# Fitting a nanobody to the strands of HPr

A binding site made of exposed strands and short loops poses an awkward chemical problem. Its few hydrophobic side chains lie among amides, hydroxyls and charges, so a binder must cover the greasy spots while replacing the hydrogen bonds that polar groups make with water. Here the site belongs to the phosphocarrier protein HPr from Clostridia, and the binder is a nanobody. Every structure and outcome described is a computational prediction, with nothing measured.

Target sequence: MVSEKVIVLNPTGLHARPAAQLIKTAAQFKSHIIISKDNQQGSAKSLIALLGLGIRQGTEITVMAEGPDEEDALSSLIELIRSGFGELKSY

Starting nanobody: QVQLQESGGGLVQPGGSLRLSCAASGSGVHEYVFGWYRQPPGKQREWVATIFSRGSTNYADSVKGRFAISRDNAKNTVYLQMNDLKPEDTAVYYCNAQLDSLKSWGQGTQVTVSS

Numbering runs sequentially along each chain and follows no antibody scheme. The nanobody meets HPr with its three variable loops (CDR1, CDR2 and CDR3) and part of its framework. Every substitution is in the nanobody, and each variant is built from and compared with the incumbent, the best design so far.

## 1. Positions 52, 53 and 56

With aspartate in place of Phe52, leucine in place of Ser53 and glycine in place of Ser56, this CDR2 variant scores far below the starting design. Phe52 ordinarily lies against HPr's Met1, His32, Ile34 and Glu66, while the hydroxyls of Ser53 and Ser56 hydrogen-bond to His32 and Glu66 respectively. The variant cannot be placed reliably on the target, and any of these losses could be responsible.

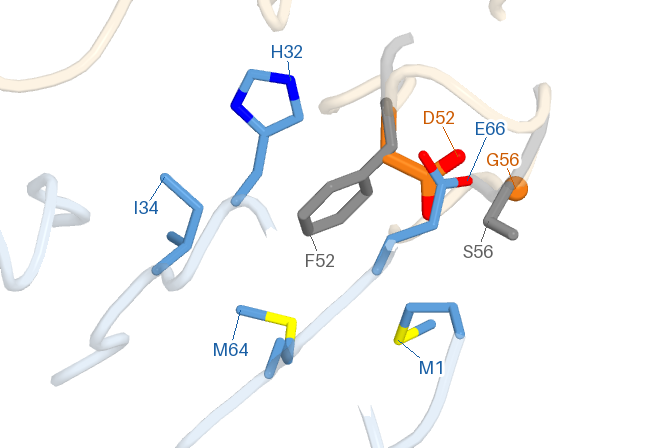
Aspartate for Phe52 and glycine for Ser56, overlaid on the earlier pose near HPr's Met1, His32, Ile34 and Glu66, with old side chains gray, new ones orange and target residues blue. Throughout, dashed lines are the polar contacts of just the one model drawn; the text follows the consensus of the predictions, so the two can differ.

## 2. Positions 57 and 101

Isoleucine in place of Thr57 in CDR2, with aspartate in place of Ser101 in CDR3, scores above the incumbent, and both are kept. Position 57 loses a faint touch on HPr's Met1, while position 101 still rests against HPr's Ser46. The new carboxylate may suit the target's nearby Lys45, though no salt bridge appears and neither substitution is tested alone.

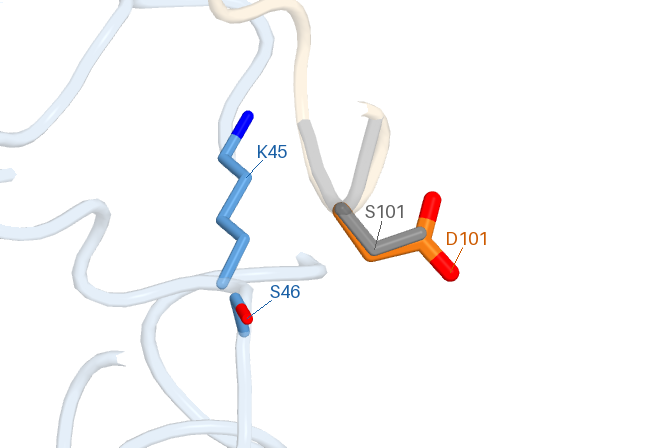
Aspartate for Ser101, beside HPr's Lys45 and Ser46.

## 3. Position 58

Threonine in place of Asn58 in CDR2 scores above the incumbent and is carried forward. The asparagine hydrogen-bonds to HPr's Gln41, whereas threonine settles against its Met1 and Met64. Threonine carries a methyl group beside its hydroxyl, which plausibly makes it a better neighbor for methionines.

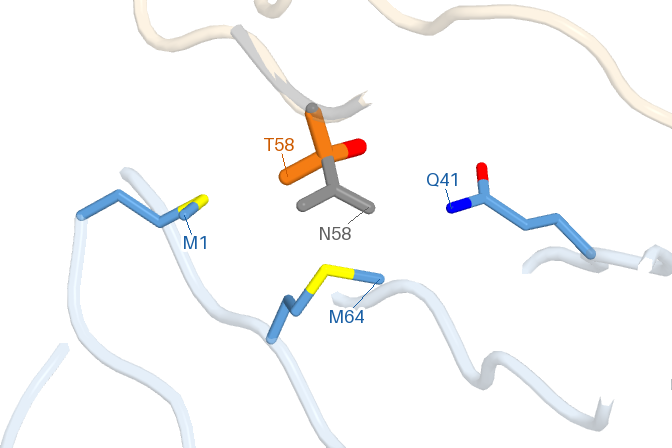
Threonine for Asn58, with HPr's Met1, Gln41 and Met64.

## 4. Positions 99 and 102

CDR3 takes arginine in place of Leu99 and tyrosine in place of Leu102, and the result scores above the incumbent, replacing it. Where leucine only grazes HPr's His32, the longer arginine lies against it. Position 102 makes no lasting contact either way, and the nanobody's Gln98 loses its hydrogen bond to the backbone of HPr's Ser43. The added packing may explain the gain, but tyrosine could contribute indirectly.

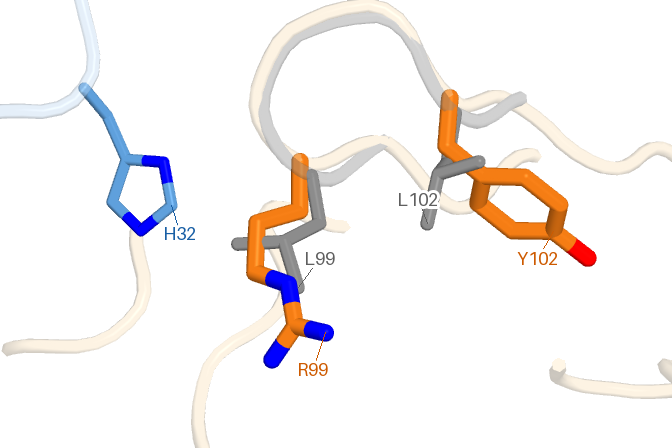
Arginine for Leu99 and tyrosine for Leu102, with HPr's His32.

## 5. Position 31

Aspartate in place of Glu31 in CDR1 scores about level with the incumbent, which stays. Either residue bonds to HPr's His32 through its own backbone, so shortening the side chain probably matters little.

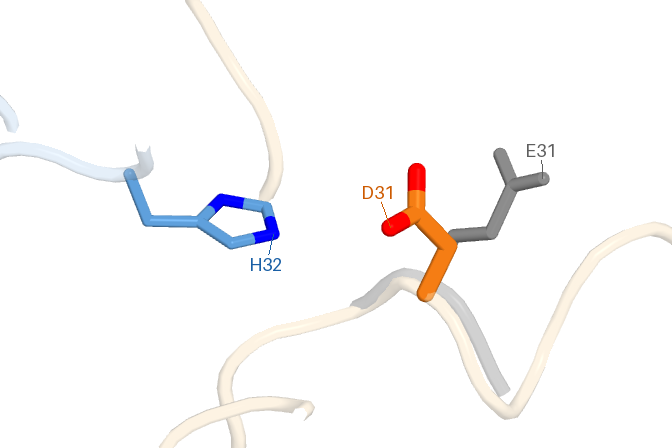
Aspartate for Glu31, beside HPr's His32.

## 6. Positions 31, 98 and 103

Aspartate in place of Glu31 returns, joined in CDR3 by asparagine in place of Gln98 and glutamate in place of Lys103. The combination scores above the incumbent, and all three are adopted.

Position 31 keeps its backbone bond, position 98 still only brushes HPr, and position 103 has no stable contact. Elsewhere, the nanobody's framework residue Tyr37 gains a hydrogen bond to the backbone of HPr's Gln41, while its Asp101 eases away from HPr's Ser46. A small resettling of the interface may be the cause, since the substituted residues' own contacts offer no explanation.

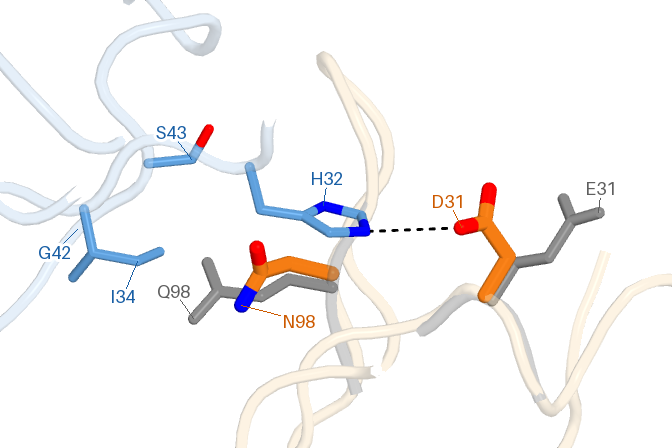
Asparagine for Gln98 and aspartate for Glu31, with HPr's His32, Ile34, Gly42 and Ser43.

## 7. Positions 52 and 101

A variant with valine in place of Phe52 in CDR2 and glutamate in place of Asp101 in CDR3 scores far below the incumbent. No dependable model of the complex emerges. Asp101 only skims HPr's Lys45 and Ser46, so suspicion falls on valine, which is probably too small to cover the surface beneath the aromatic ring.

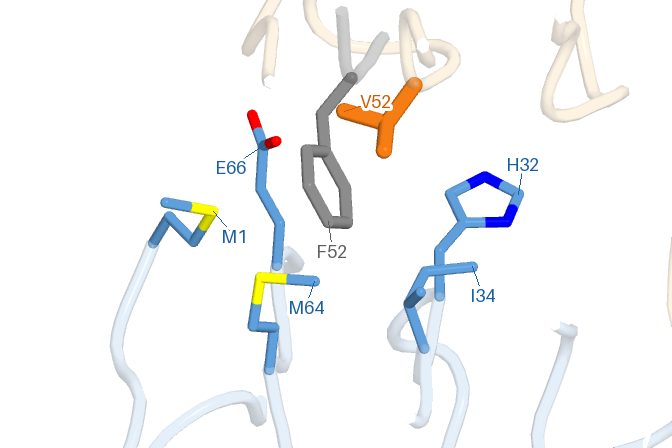
Valine for Phe52, with HPr's Met1, His32, Ile34, Met64 and Glu66.

## 8. Position 98

Tyrosine in place of Asn98 in CDR3 scores below the incumbent and is dropped. The ring presses against HPr's Ile34 and Ser43, which asparagine hardly reaches, and the nanobody's Thr58 regains contact with HPr's Met64. These contacts do not explain the decline, and they show that more packing need not mean a better design.

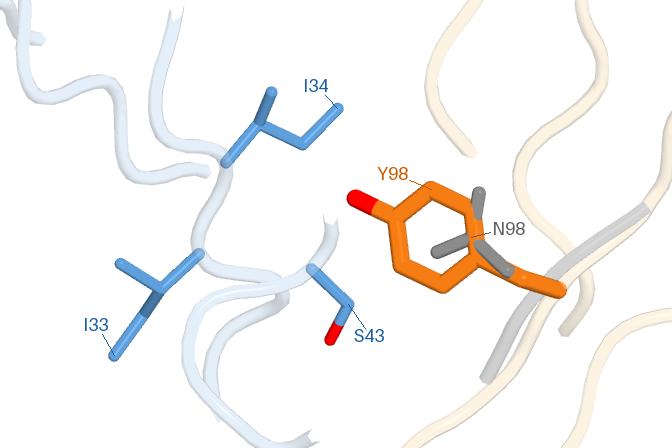
Tyrosine for Asn98, with HPr's Ile33, Ile34 and Ser43.

## 9. Positions 52 and 100

Putting arginine in place of both Phe52 in CDR2 and Asp100 in CDR3 sends the score far below the incumbent's. Asp100 forms a salt bridge with HPr's Lys45, which arginine would be expected to repel, and position 52 trades a nonpolar ring for a charge. The variant's placement is uncertain, so either change or both may be at fault.

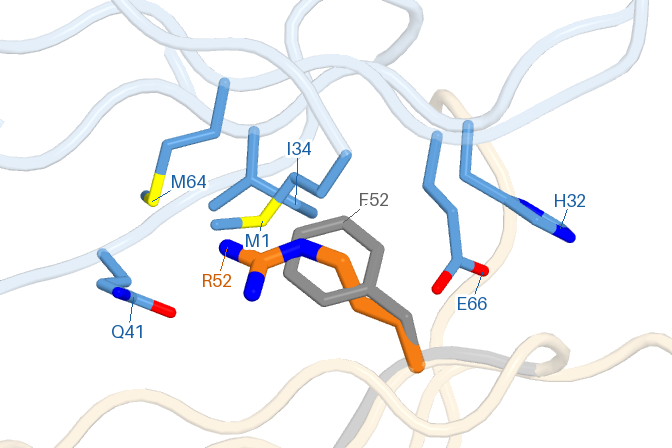
Arginine for Phe52, overlaid on the earlier pose near HPr's Met1, His32, Ile34 and Glu66.

## 10. Position 31

Restoring glutamate in place of Asp31 leaves the score essentially unchanged, and the incumbent keeps its aspartate. The backbone bond from CDR1 to HPr's His32 persists. This suggests that the gain in variant 6 comes from position 98, position 103 or both.

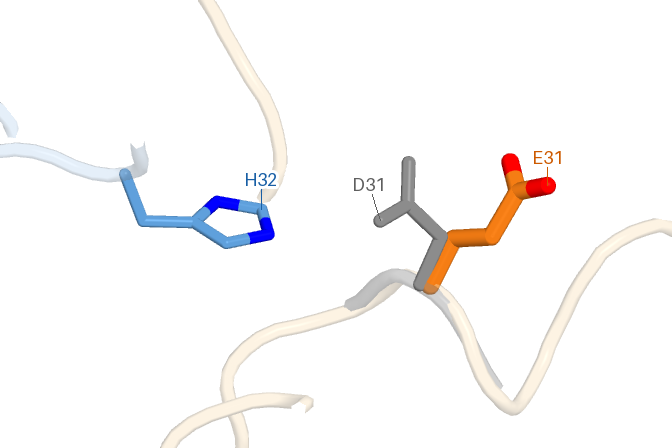
Glutamate for Asp31, beside HPr's His32.

## 11. Positions 53, 54 and 58

With lysine in place of Ser53, alanine in place of Arg54 and asparagine in place of Thr58, all in CDR2, the design scores far below the incumbent. The backbone bonds from positions 53 and 54 to HPr's Glu66 survive, but lysine lacks serine's bond to His32, and alanine cannot reach the target's Gly67 and Pro68. Position 58 exchanges HPr's Met1 and Gln41 for Met64. Keeping the backbone bonds appears insufficient when so much side-chain contact changes.

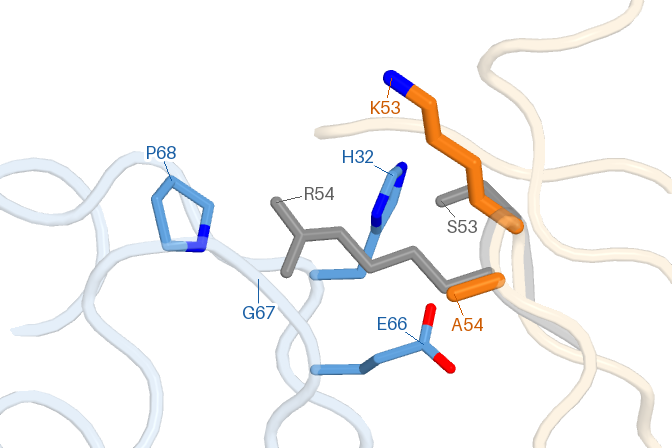
Alanine for Arg54 and lysine for Ser53, with HPr's His32, Glu66, Gly67 and Pro68.

## 12. Positions 53 and 56

Leucine in place of Ser53 and isoleucine in place of Ser56 together score far below the incumbent. CDR2 loses the hydroxyls that bond to HPr's His32 and Glu66, and the prediction finds no convincing arrangement. Bulky hydrocarbon probably crowds these polar groups while leaving them without partners.

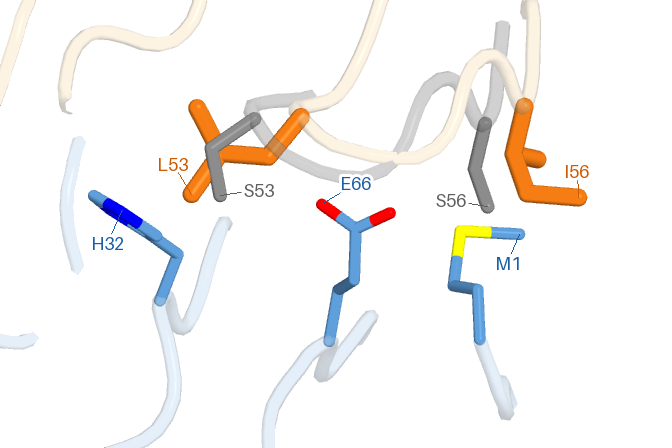
Leucine for Ser53 and isoleucine for Ser56, with HPr's Met1, His32 and Glu66.

## 13. Positions 50 and 100

This variant carries asparagine in place of Thr50 in CDR2 and phenylalanine in place of Asp100 in CDR3, and it scores far below the incumbent. Its position on HPr is unresolved. Phenylalanine cannot form the salt bridge to the target's Lys45, and asparagine may not reproduce threonine's hydrogen bond to Gln41, but the two effects cannot be separated.

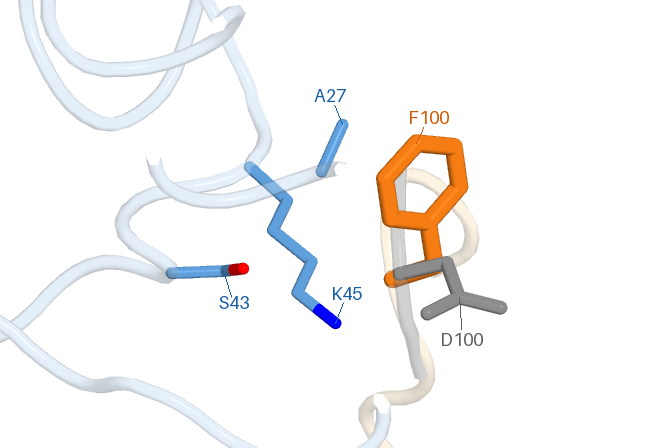
Phenylalanine for Asp100, with HPr's Ala27, Ser43 and Lys45.

## 14. Positions 31 and 53

Tyrosine in place of Asp31 in CDR1, paired with glycine in place of Ser53 in CDR2, scores below the incumbent. Both positions keep their backbone bonds, but serine's side-chain bond to HPr's His32 disappears. That loss, or glycine's extra flexibility, is a plausible cause, although tyrosine may also carry a cost.

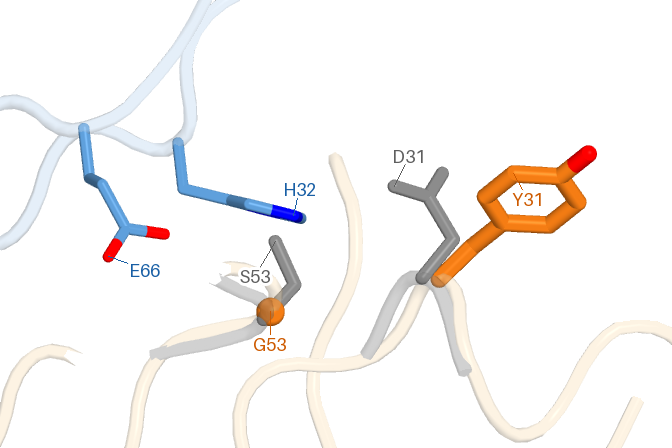
Glycine for Ser53 and tyrosine for Asp31, with HPr's His32 and Glu66.

## 15. Position 52

On its own, asparagine in place of Phe52 scores far below the incumbent. The complex is no longer modelled with confidence, so changing this CDR2 residue is enough to upset the prediction. A small amide presumably cannot replace a broad ring spanning HPr's Met1, His32, Ile34 and Glu66, a reading that also fits the variants with aspartate, valine and arginine here.

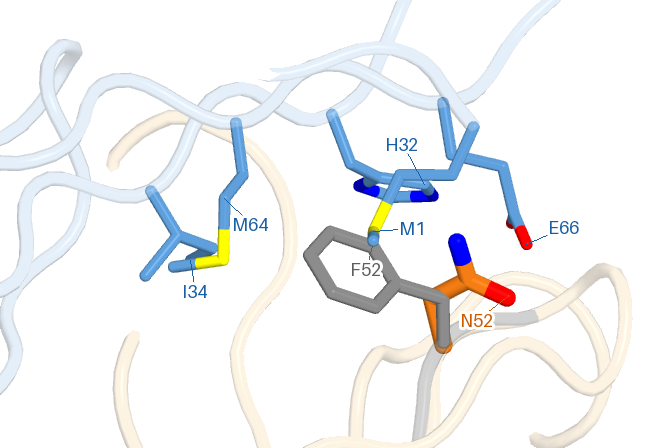
Asparagine for Phe52, overlaid on the earlier pose near HPr's Met1, His32, Ile34 and Glu66.

## 16. Positions 53, 54 and 100

Threonine in place of Ser53 and aspartate in place of Arg54 in CDR2, with lysine in place of Asp100 in CDR3, give a score far below the incumbent's. There is no trustworthy structure to inspect. In the incumbent's geometry, Asp54 would lie beside HPr's Glu66 and Lys100 beside its Lys45, so repulsion between like charges is a reasonable guess. Threonine's share is unknown.

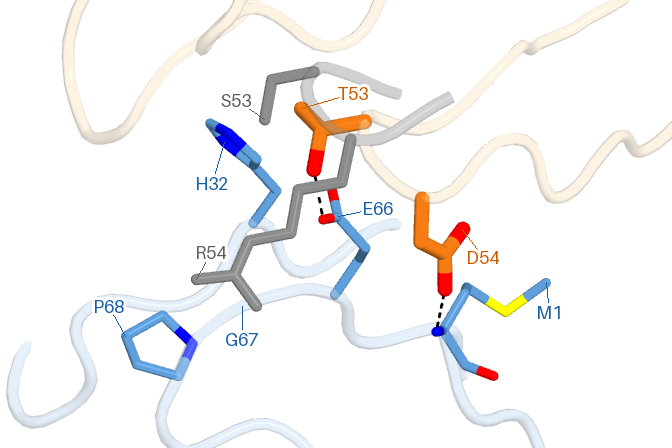
Aspartate for Arg54 and threonine for Ser53, with HPr's His32, Glu66, Gly67 and Pro68.

## The resulting design

Variant 6 is the best overall and scores far above the start, with a confidently predicted interface. Its accumulated substitutions are Asp31, Ile57, Thr58, Asn98, Arg99, Asp101, Tyr102 and Glu103.

Final nanobody: QVQLQESGGGLVQPGGSLRLSCAASGSGVHDYVFGWYRQPPGKQREWVATIFSRGSITYADSVKGRFAISRDNAKNTVYLQMNDLKPEDTAVYYCNANRDDYESWGQGTQVTVSS

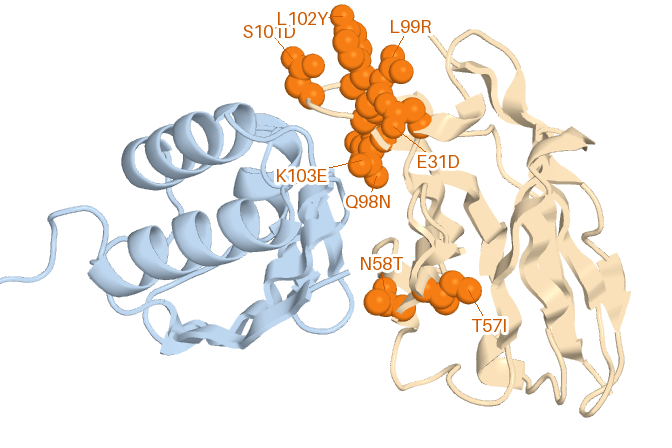
The final complex, with HPr pale blue, the nanobody pale orange and side chains that differ from the start as orange spheres.

## What HPr asks of a binder

The predictions favor a CDR2 with phenylalanine at 52, covering the patch around HPr's Ile34, and small hydroxyl side chains around it. Serines at 53 and 56 bond to the target's His32 and Glu66, and threonines at 50 and 58 bond to its Gln41. Arginine at 54 reaches HPr's Gly67 and Pro68, while in CDR3 arginine at 99 meets the target's His32 and aspartate at 100 pairs with its Lys45. Of these preferences, only those at 52 and 58 rest on single substitutions. The framework's Tyr37, Arg45 and Trp47, never varied, hold HPr's Asn39 to Gln41.

Position 31 contacts the target through its backbone and accepts either acidic residue. The predictions disfavor tyrosine at 98, along with designs that remove the ring at 52, replace the serines at 53 and 56, or give up the arginine at 54 or the negative charge at 100.